# Editing a minibinder against a Gordonia DUF1330 protein

The binder covers a mixed surface on the DUF1330 domain-containing protein of Gordonia rubripertincta. Helices present small nonpolar patches between charged side chains, beside a partly hydrophobic sheet and a loop bearing a tyrosine.

Target sequence: MSIYFIAIIHSVHNAEMQAEYGRLAIPHLATTEAEQLAAALAKTGEAGRIYELNPSLVDYGIQPLEMLEGDVAEGMSLIKFPNRKAFEDWYYSDEYKEALAVRLQGSNVQAFVVEGTD

Starting binder, 65 residues in three helices: SENLKKIIEESLEQMDKMPGISPKARKFAVAQFMSQLMYVKDEELREEIKKKLEEFLEEIKKIEQ

The two are predicted to dock like this:
Amino acid sequence: MSIYFIAIIHSVHNAEMQAEYGRLAIPHLATTEAEQLAAALAKTGEAGRIYELNPSLVDYGIQPLEMLEGDVAEGMSLIKFPNRKAFEDWYYSDEYKEALAVRLQGSNVQAFVVEGTD
Amino acid sequence: SENLKKIIEESLEQMDKMPGISPKARKFAVAQFMSQLMYVKDEELREEIKKKLEEFLEEIKKIEQ
Repeated sequence: MSIYFIAIIHSVHNAEMQAEYGRLAIPHLATTEAEQLAAALAKTGEAGRIYELNPSLVDYGIQPLEMLEGDVAEGMSLIKFPNRKAFEDWYYSDEYKEALAVRLQGSNVQAFVVEGTD
Repeated sequence: SENLKKIIEESLEQMDKMPGISPKARKFAVAQFMSQLMYVKDEELREEIKKKLEEFLEEIKKIEQ
């Protein structure tokens, strides 16, 4: 059964900590069986400005977030793991614990997982 | 601010050394760092980082050909 990890980014208040999280987490995630299925940033405010400055962002996997209802989110990420063991090996690893501690200092994120129906 | 540039450059250089990293994953990393530019208020620093990220993207595109 696939496991889908979903993160909702509500705000980033320390860009250096968010970048340091990326330095730690992105190469680490790339060593796993994970697949980044989607990532998005809001089309308005500061995030909307980045799409004006970098119109090719969508070609590299970051799509404009289309809010339909509810509180506004600044971004999201959807990551697929092939099974629960693969997800748990990543999420509970010492490497991710270090990255998570950094991320918690730089952003407000809601993260959760769900089992797929495959 | 200067730290942000250093963090981004070190991360991308590290990924260049990883033989199992796909071009798609590398482009996504660049895009993620490009998204951080919205928090850089210093216009000169922002443009400098953007230029570096664009250079990295061009290298990845050449590899895909």

The structures and outcomes here all come from computer prediction, with no assay behind them. Each round edits the parent, the best design so far. Edited residues always belong to the binder, and the partners they contact belong to the target.

## Round 1: Tyr39 to Phe

Tyr39, in a binder loop, touches target Val12 and Ala15 and hydrogen-bonds to Glu74. The variant ranks far lower, with no reliable placement on the target. Phenylalanine lacks the hydroxyl, so that bond may help anchor the starting pose.

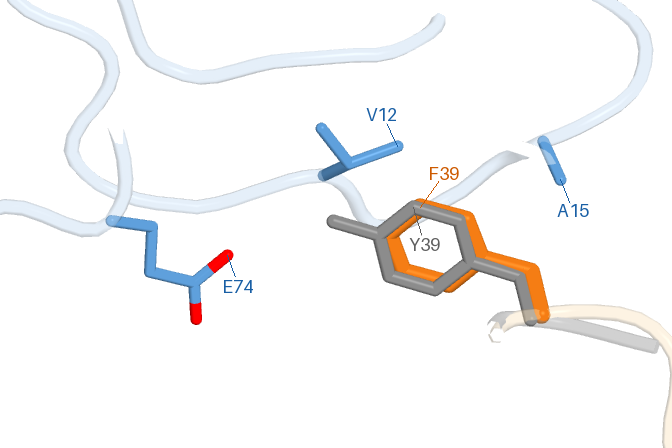
Tyr39 to Phe near Val12, Ala15 and Glu74, with the old side chain gray, the new one orange and target residues blue. Only one of the repeated predictions is pictured each time, with dashes for its possible hydrogen bonds; some don't hold up in repeat predictions, and the text doesn't count them.

## Round 2: Ile21 to Leu

Ile21, in the loop after the first helix, rests against target Ala30. The ranking hardly moves, and the parent stays. Leucine keeps the contact, suggesting that either aliphatic shape serves.

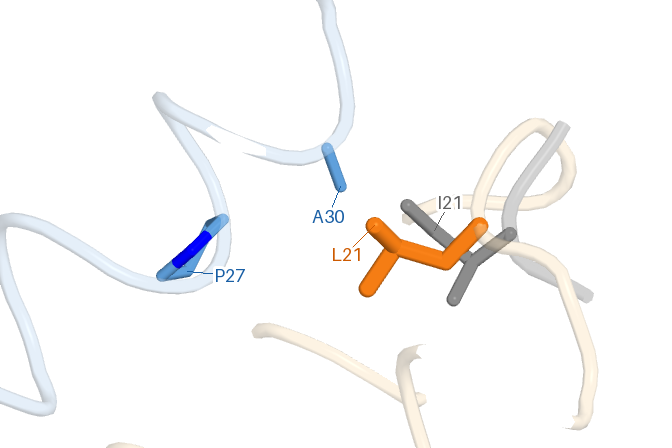
Ile21 to Leu near target Pro27 and Ala30.

## Round 3: Ile7 to Val and Ala31 to Tyr

Ile7, on the first helix, lies across target Ala19, Glu20 and Arg23; Ala31, on the second, meets Tyr60 and Ile62. The pair underperforms in silico and leaves the pose uncertain. Shortening one side chain could loosen packing, while enlarging the other could crowd it.

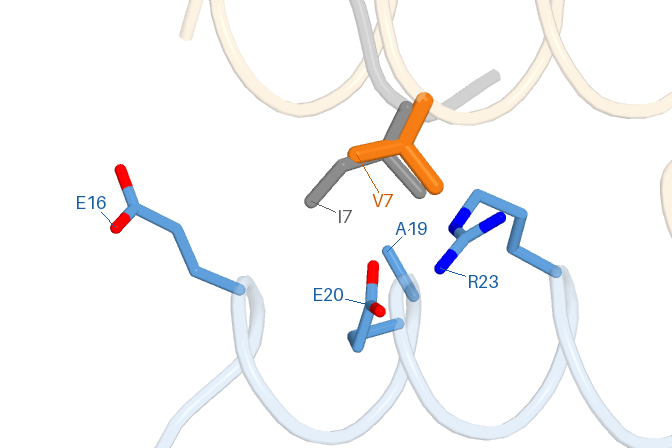
Ile7 to Val near target Glu16, Ala19, Glu20 and Arg23.

## Round 4: Met34 to Lys and Ser35 to Arg

These second-helix neighbours contact target Asn54 and Leu41, respectively. The result is a predicted loss, without a dependable pose. Placing charges near a partly hydrophobic surface may be costly, though neither edit is tested alone.

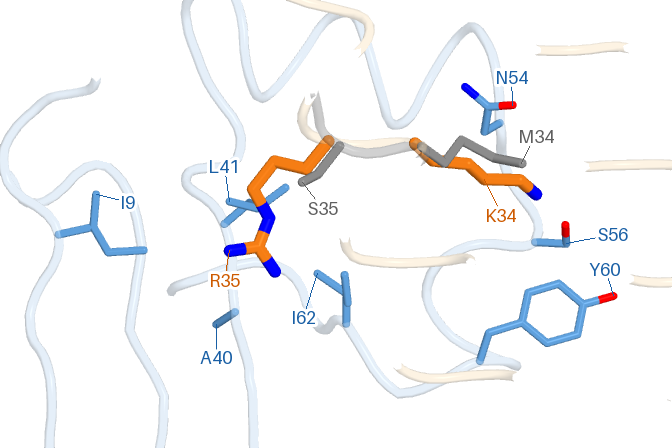
Met34 to Lys and Ser35 to Arg near target Leu41, Asn54 and Ile62.

## Round 5: Phe28 to Tyr and Leu57 to Ile

Phe28, on the second helix, touches target Gln36, Ala39 and Gly61; Leu57, on the third, touches Tyr60. Predicted affinity is about unchanged, so the parent is retained. Tyr28 keeps only Gln36, while Ile57 still meets Tyr60. Both edits largely preserve side-chain character, which may explain the tolerance.

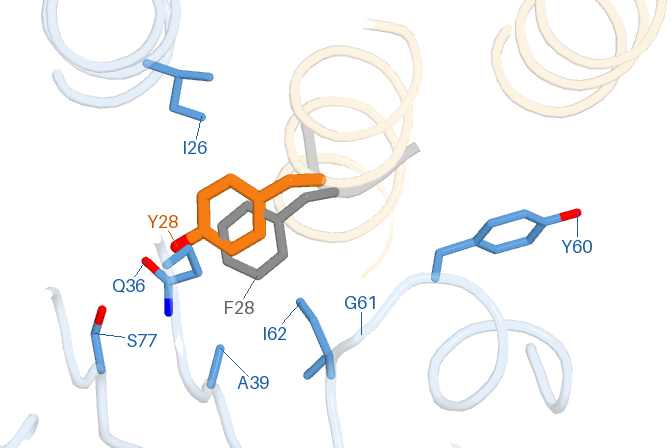
Phe28 to Tyr near target Gln36, Ala39 and Gly61.

## Round 6: Ser11 to Asp and Phe28 to Lys

Ser11, on the first helix, lies against target Arg23, while Phe28 sits by Gln36, Ala39 and Gly61. The variant is predicted to bind far worse and cannot be placed with confidence. Aspartate could in principle pair with Arg23, but either new charge might be hard to bury.

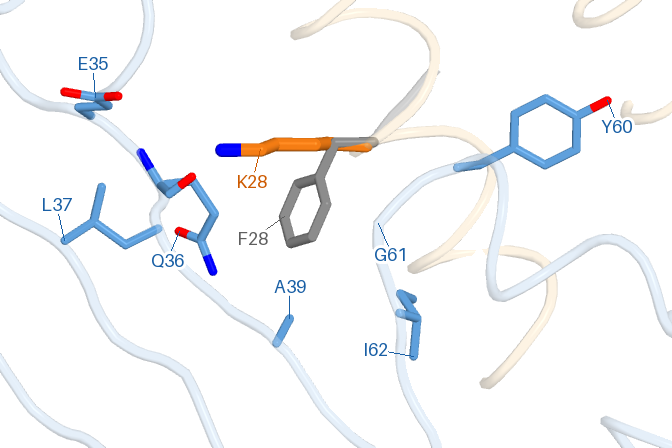
Phe28 to Lys near target Gln36, Ala39 and Gly61.

## Round 7: Lys50 to Val

Lys50, on the third helix, hydrogen-bonds to the backbone of target Leu53 and touches Asn54. The variant ranks level with the parent, which stays. Valine keeps the Asn54 contact, and binder Glu43 gains a salt bridge to target Arg49, perhaps offsetting the lost bond.

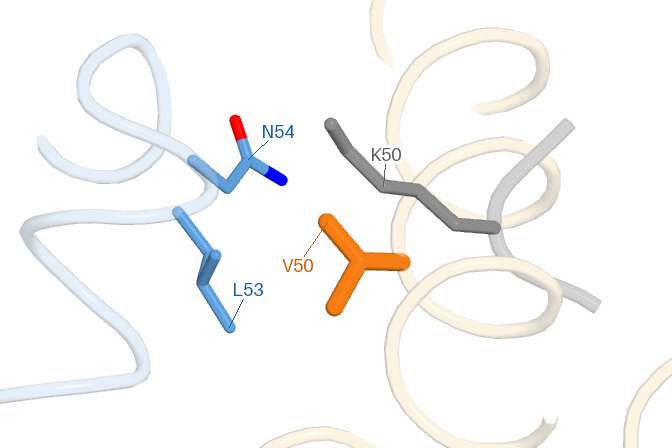
Lys50 to Val near target Leu53 and Asn54.

## Round 8: Leu4 to Arg, Arg46 to Trp and Lys50 to Thr

Leu4, on the first helix, touches target Ala15 and Glu16. On the third, Arg46 sits near the like-charged target Arg49, and Lys50 contacts Leu53 and Asn54. Together the edits rank lower. No trustworthy pose emerges to show which is responsible.

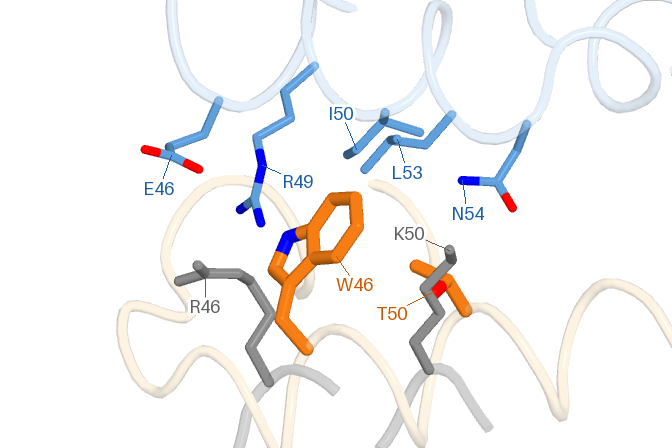
Arg46 to Trp and Lys50 to Thr near target Arg49, Leu53 and Asn54.

## Round 9: Phe28 to Met, Ser35 to Met and Tyr39 to Phe

Phe28 meets target Gln36, Ala39 and Gly61; Ser35 meets Leu41; and Tyr39 touches Val12 and Ala15 while bonding to Glu74. A large predicted gain makes this variant the parent.

The pose shifts. Met28 now lies against target Leu29, Ala34, Glu35 and Gln36, Met35 reaches Ala39 and Ile62, and Phe39 nestles among Ile9, Val12, Leu41 and Glu74. Binder Lys24 also gains a salt bridge to target Glu35. Flexible methionines plausibly permit a new hydrophobic fit, accommodating the phenylalanine that fares badly alone, but the credit belongs to the combination.

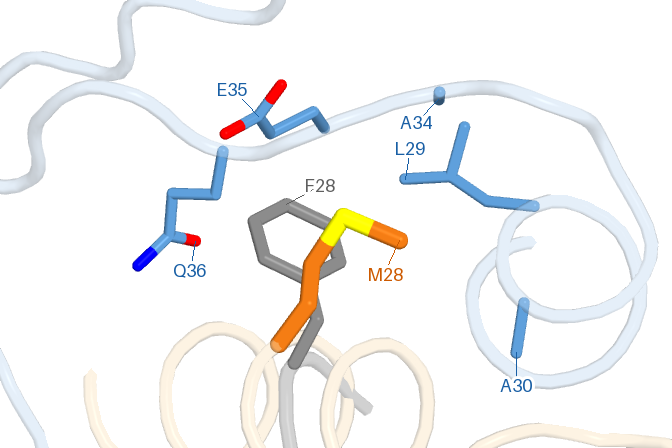
Phe28 to Met near target Leu29, Ala34, Glu35 and Gln36.

## Round 10: Met28 to Leu, Gln32 to Met and Lys52 to Arg

Met28 occupies the patch around target Leu29. Gln32 touches Ile26 and hydrogen-bonds to Gln36 and Ser77, while Lys52 has no consistent partner. Predicted affinity is far lower, and the pose becomes uncertain. Branching at position 28 or losing the amide at 32 could each be responsible.

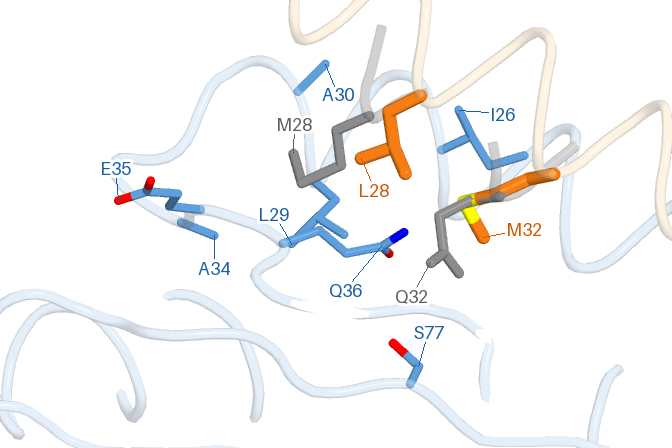
Met28 to Leu and Gln32 to Met near target Leu29, Gln36 and Ser77.

## Round 11: Ile7 to Leu and Phe39 to Met

Ile7 contacts target Ala19 and Arg23; Phe39 contacts Ile9, Val12, Leu41 and Glu74. This pair underperforms in silico. Leu7 adds Glu20, but Met39 loses Leu41 and Glu74. A ring may fill that site better, although the edits are not separated.

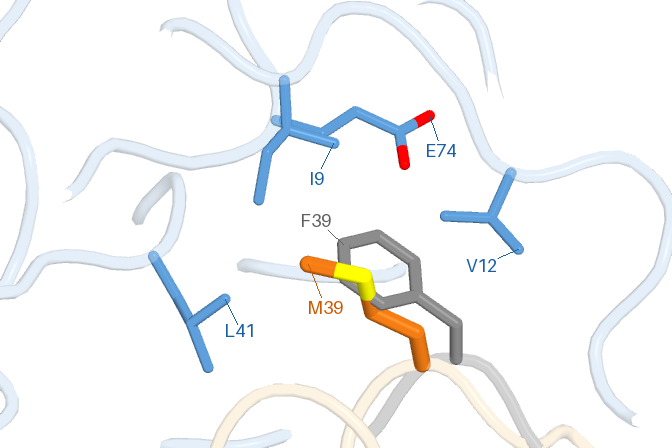
Phe39 to Met near target Ile9, Val12, Leu41 and Glu74.

## Round 12: Phe33 to Tyr

Phe33, on the second helix, rests on target Gly22 and Ile26. The edit brings a predicted loss. Tyrosine keeps both contacts and hydrogen-bonds to the Gly22 backbone, while binder Glu43 loses its salt bridge to target Arg49. The local contacts do not explain the decline.

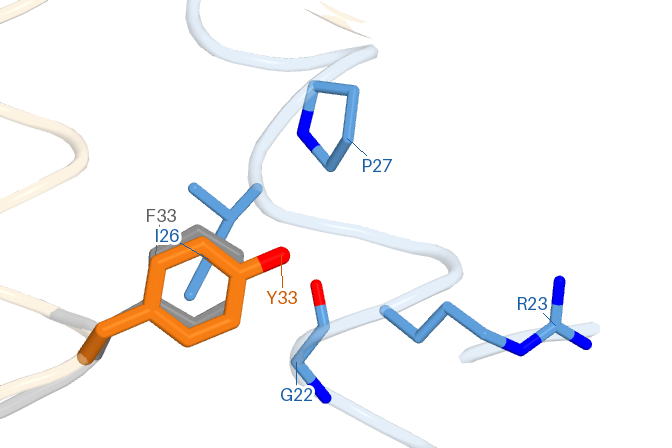
Phe33 to Tyr near target Gly22 and Ile26.

## Round 13: Met28 to Ile

Met28 lies among target Leu29, Ala34, Glu35 and Gln36. With isoleucine, the design ranks far lower and has no well-defined pose. Since this edit stands alone, it suggests that the shifted pose needs methionine's reach and flexibility as well as its hydrophobicity.

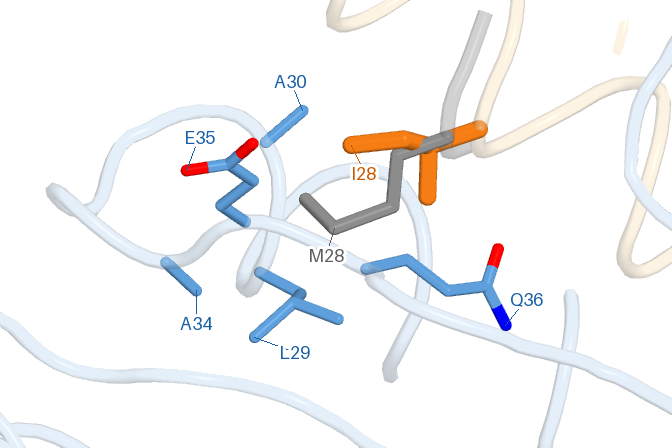
Met28 to Ile near target Leu29, Ala34, Glu35 and Gln36.

## Round 14: Ala31 to Ser and Glu54 to Asp

Ala31 only grazes target Gln36, Tyr60 and Ile62. Glu54, on the third helix, touches and hydrogen-bonds to Tyr60. The variant is predicted to bind better and becomes the parent.

Ser31 hydrogen-bonds to target Gln36 and the Tyr60 backbone. Asp54 keeps a bond to Tyr60 and adds another through its own backbone. Short polar side chains seem to suit these close quarters, though their separate contributions are unknown.

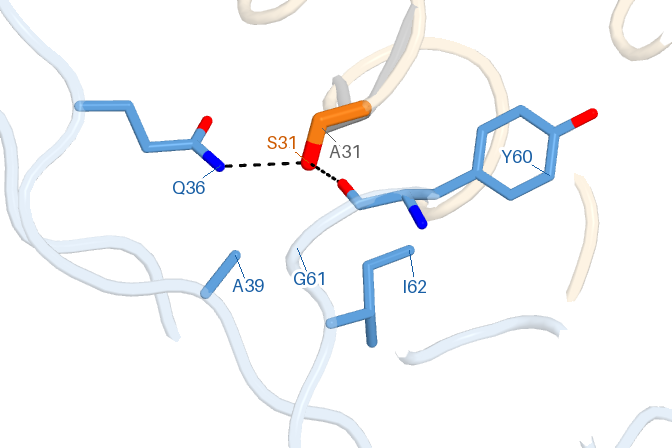
Ala31 to Ser near target Gln36, Tyr60 and Ile62.

## Round 15: Phe33 to Tyr

In this parent, Phe33 touches target Ile26 and Pro27. The variant outperforms it in silico and is carried forward. Tyr33 contacts only Ile26, while binder Gln14 gains a hydrogen bond to the target Arg23 backbone and Met35 reaches Met76. The opposite result in round 12 suggests an indirect effect that depends on the rest of the binder.

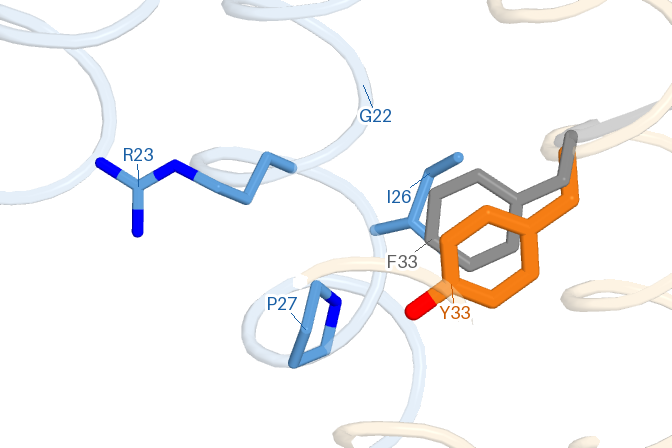
Phe33 to Tyr near target Ile26 and Pro27.

## Round 16: Val30 to Ile

Val30, on the second helix, leans against target Tyr60. Predicted affinity is lower. Isoleucine keeps that contact, but the links from binder Ile7, Gln14 and Met35 to target Glu16, Arg23 and Met76, respectively, disappear. The extra bulk may nudge the binder aside.

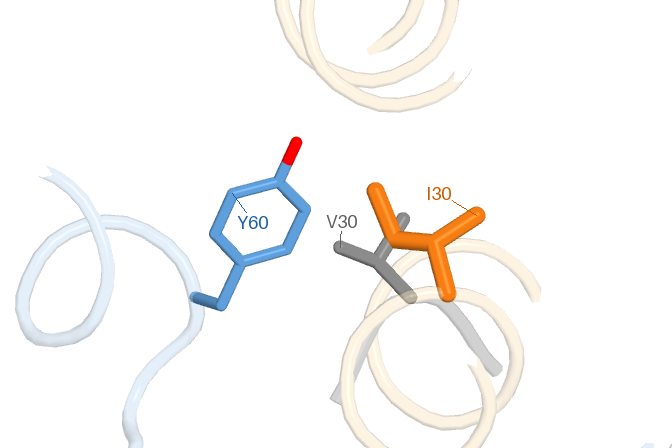
Val30 to Ile beside target Tyr60.

## Round 17: Val30 to Leu

The same valine against target Tyr60 becomes leucine. This variant ranks lower too. Leu30 still meets Tyr60, but the first helix loses contacts, including the salt bridge from binder Glu10 to target Arg23. With both larger residues faring worse, size seems more important than branching.

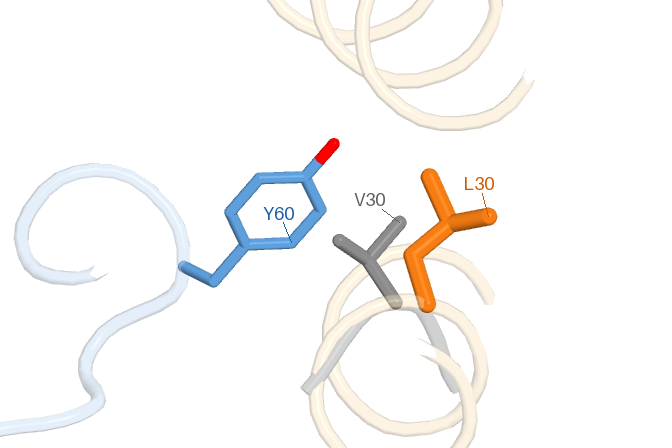
Val30 to Leu beside target Tyr60.

## Round 18: Asn3 to Arg, Ile8 to Phe and Ile21 to Leu

Asn3 touches and hydrogen-bonds to target Glu16, Ile8 brushes Ala19, and Ile21 meets Ala30. There is no clear predicted change, and the parent stands. Arg3 forms a salt bridge with Glu16, Phe8 settles against Ala19, and Leu21 adds Thr31. Losses elsewhere, including binder Gln14's hydrogen bond, may cancel these additions.

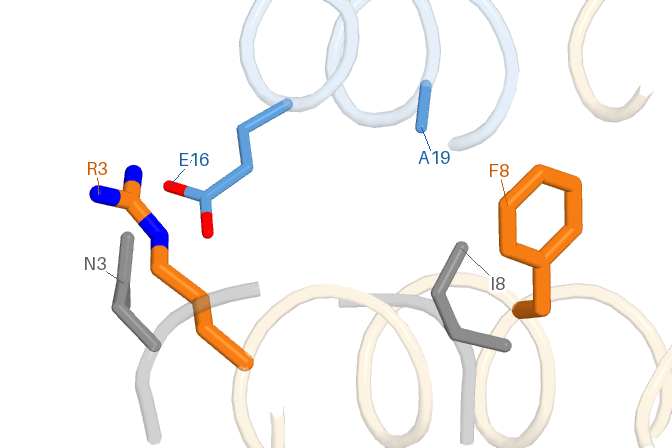
Asn3 to Arg and Ile8 to Phe near target Glu16 and Ala19.

## The resulting design

The best design comes from round 15 and carries Met28, Ser31, Tyr33, Met35, Phe39 and Asp54. It ranks far higher than the start, with a confidently predicted interface.

Final sequence: SENLKKIIEESLEQMDKMPGISPKARKMAVSQYMMQLMFVKDEELREEIKKKLDEFLEEIKKIEQ

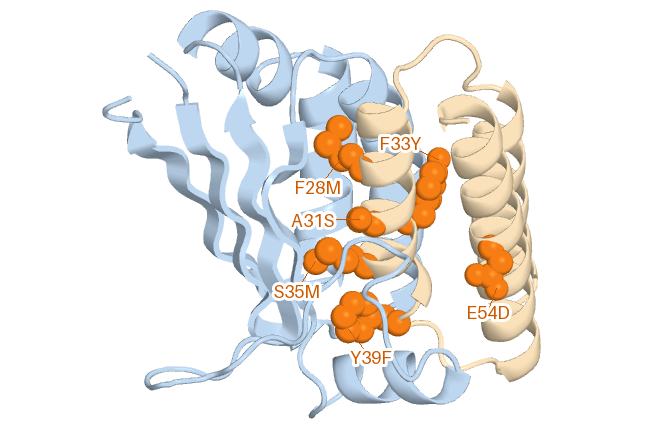
The final complex, with the target pale blue, the binder pale orange and side chains that differ from the start as orange spheres.

## What this target wants from a binder

The predictions favor an interface centred on the binder's second helix, with flexible nonpolar side chains. Met28 lies against target Leu29 and Ala34, Met34 against Ile50, Leu57 and Ile62, and Met35 against Leu41, Ile62 and Met76. Phe39 adds a ring beside target Val12 and Ile50, but is favored only alongside the methionines at 28 and 35.

Around target Tyr60 and Gln36, the preference is for compact residues and well-placed hydrogen bonds: valine at binder position 30, and serine at 31 together with aspartate at 54. Binder Gln32 extends this network to target Ser77. Tyrosine at 33 is favored only in the parent carrying Ser31 and Asp54. At the edges, binder positions 3, 8 and 21 appear more tolerant.

The clearest things to avoid are isoleucine at 28 and larger aliphatic residues at 30. Combinations placing charges at 28, 34 or 35, or removing the amide at 32, are also disfavored, though the individual causes remain unresolved. An added contact is no guarantee of a predicted gain, so each edit needs judging in the parent that carries it.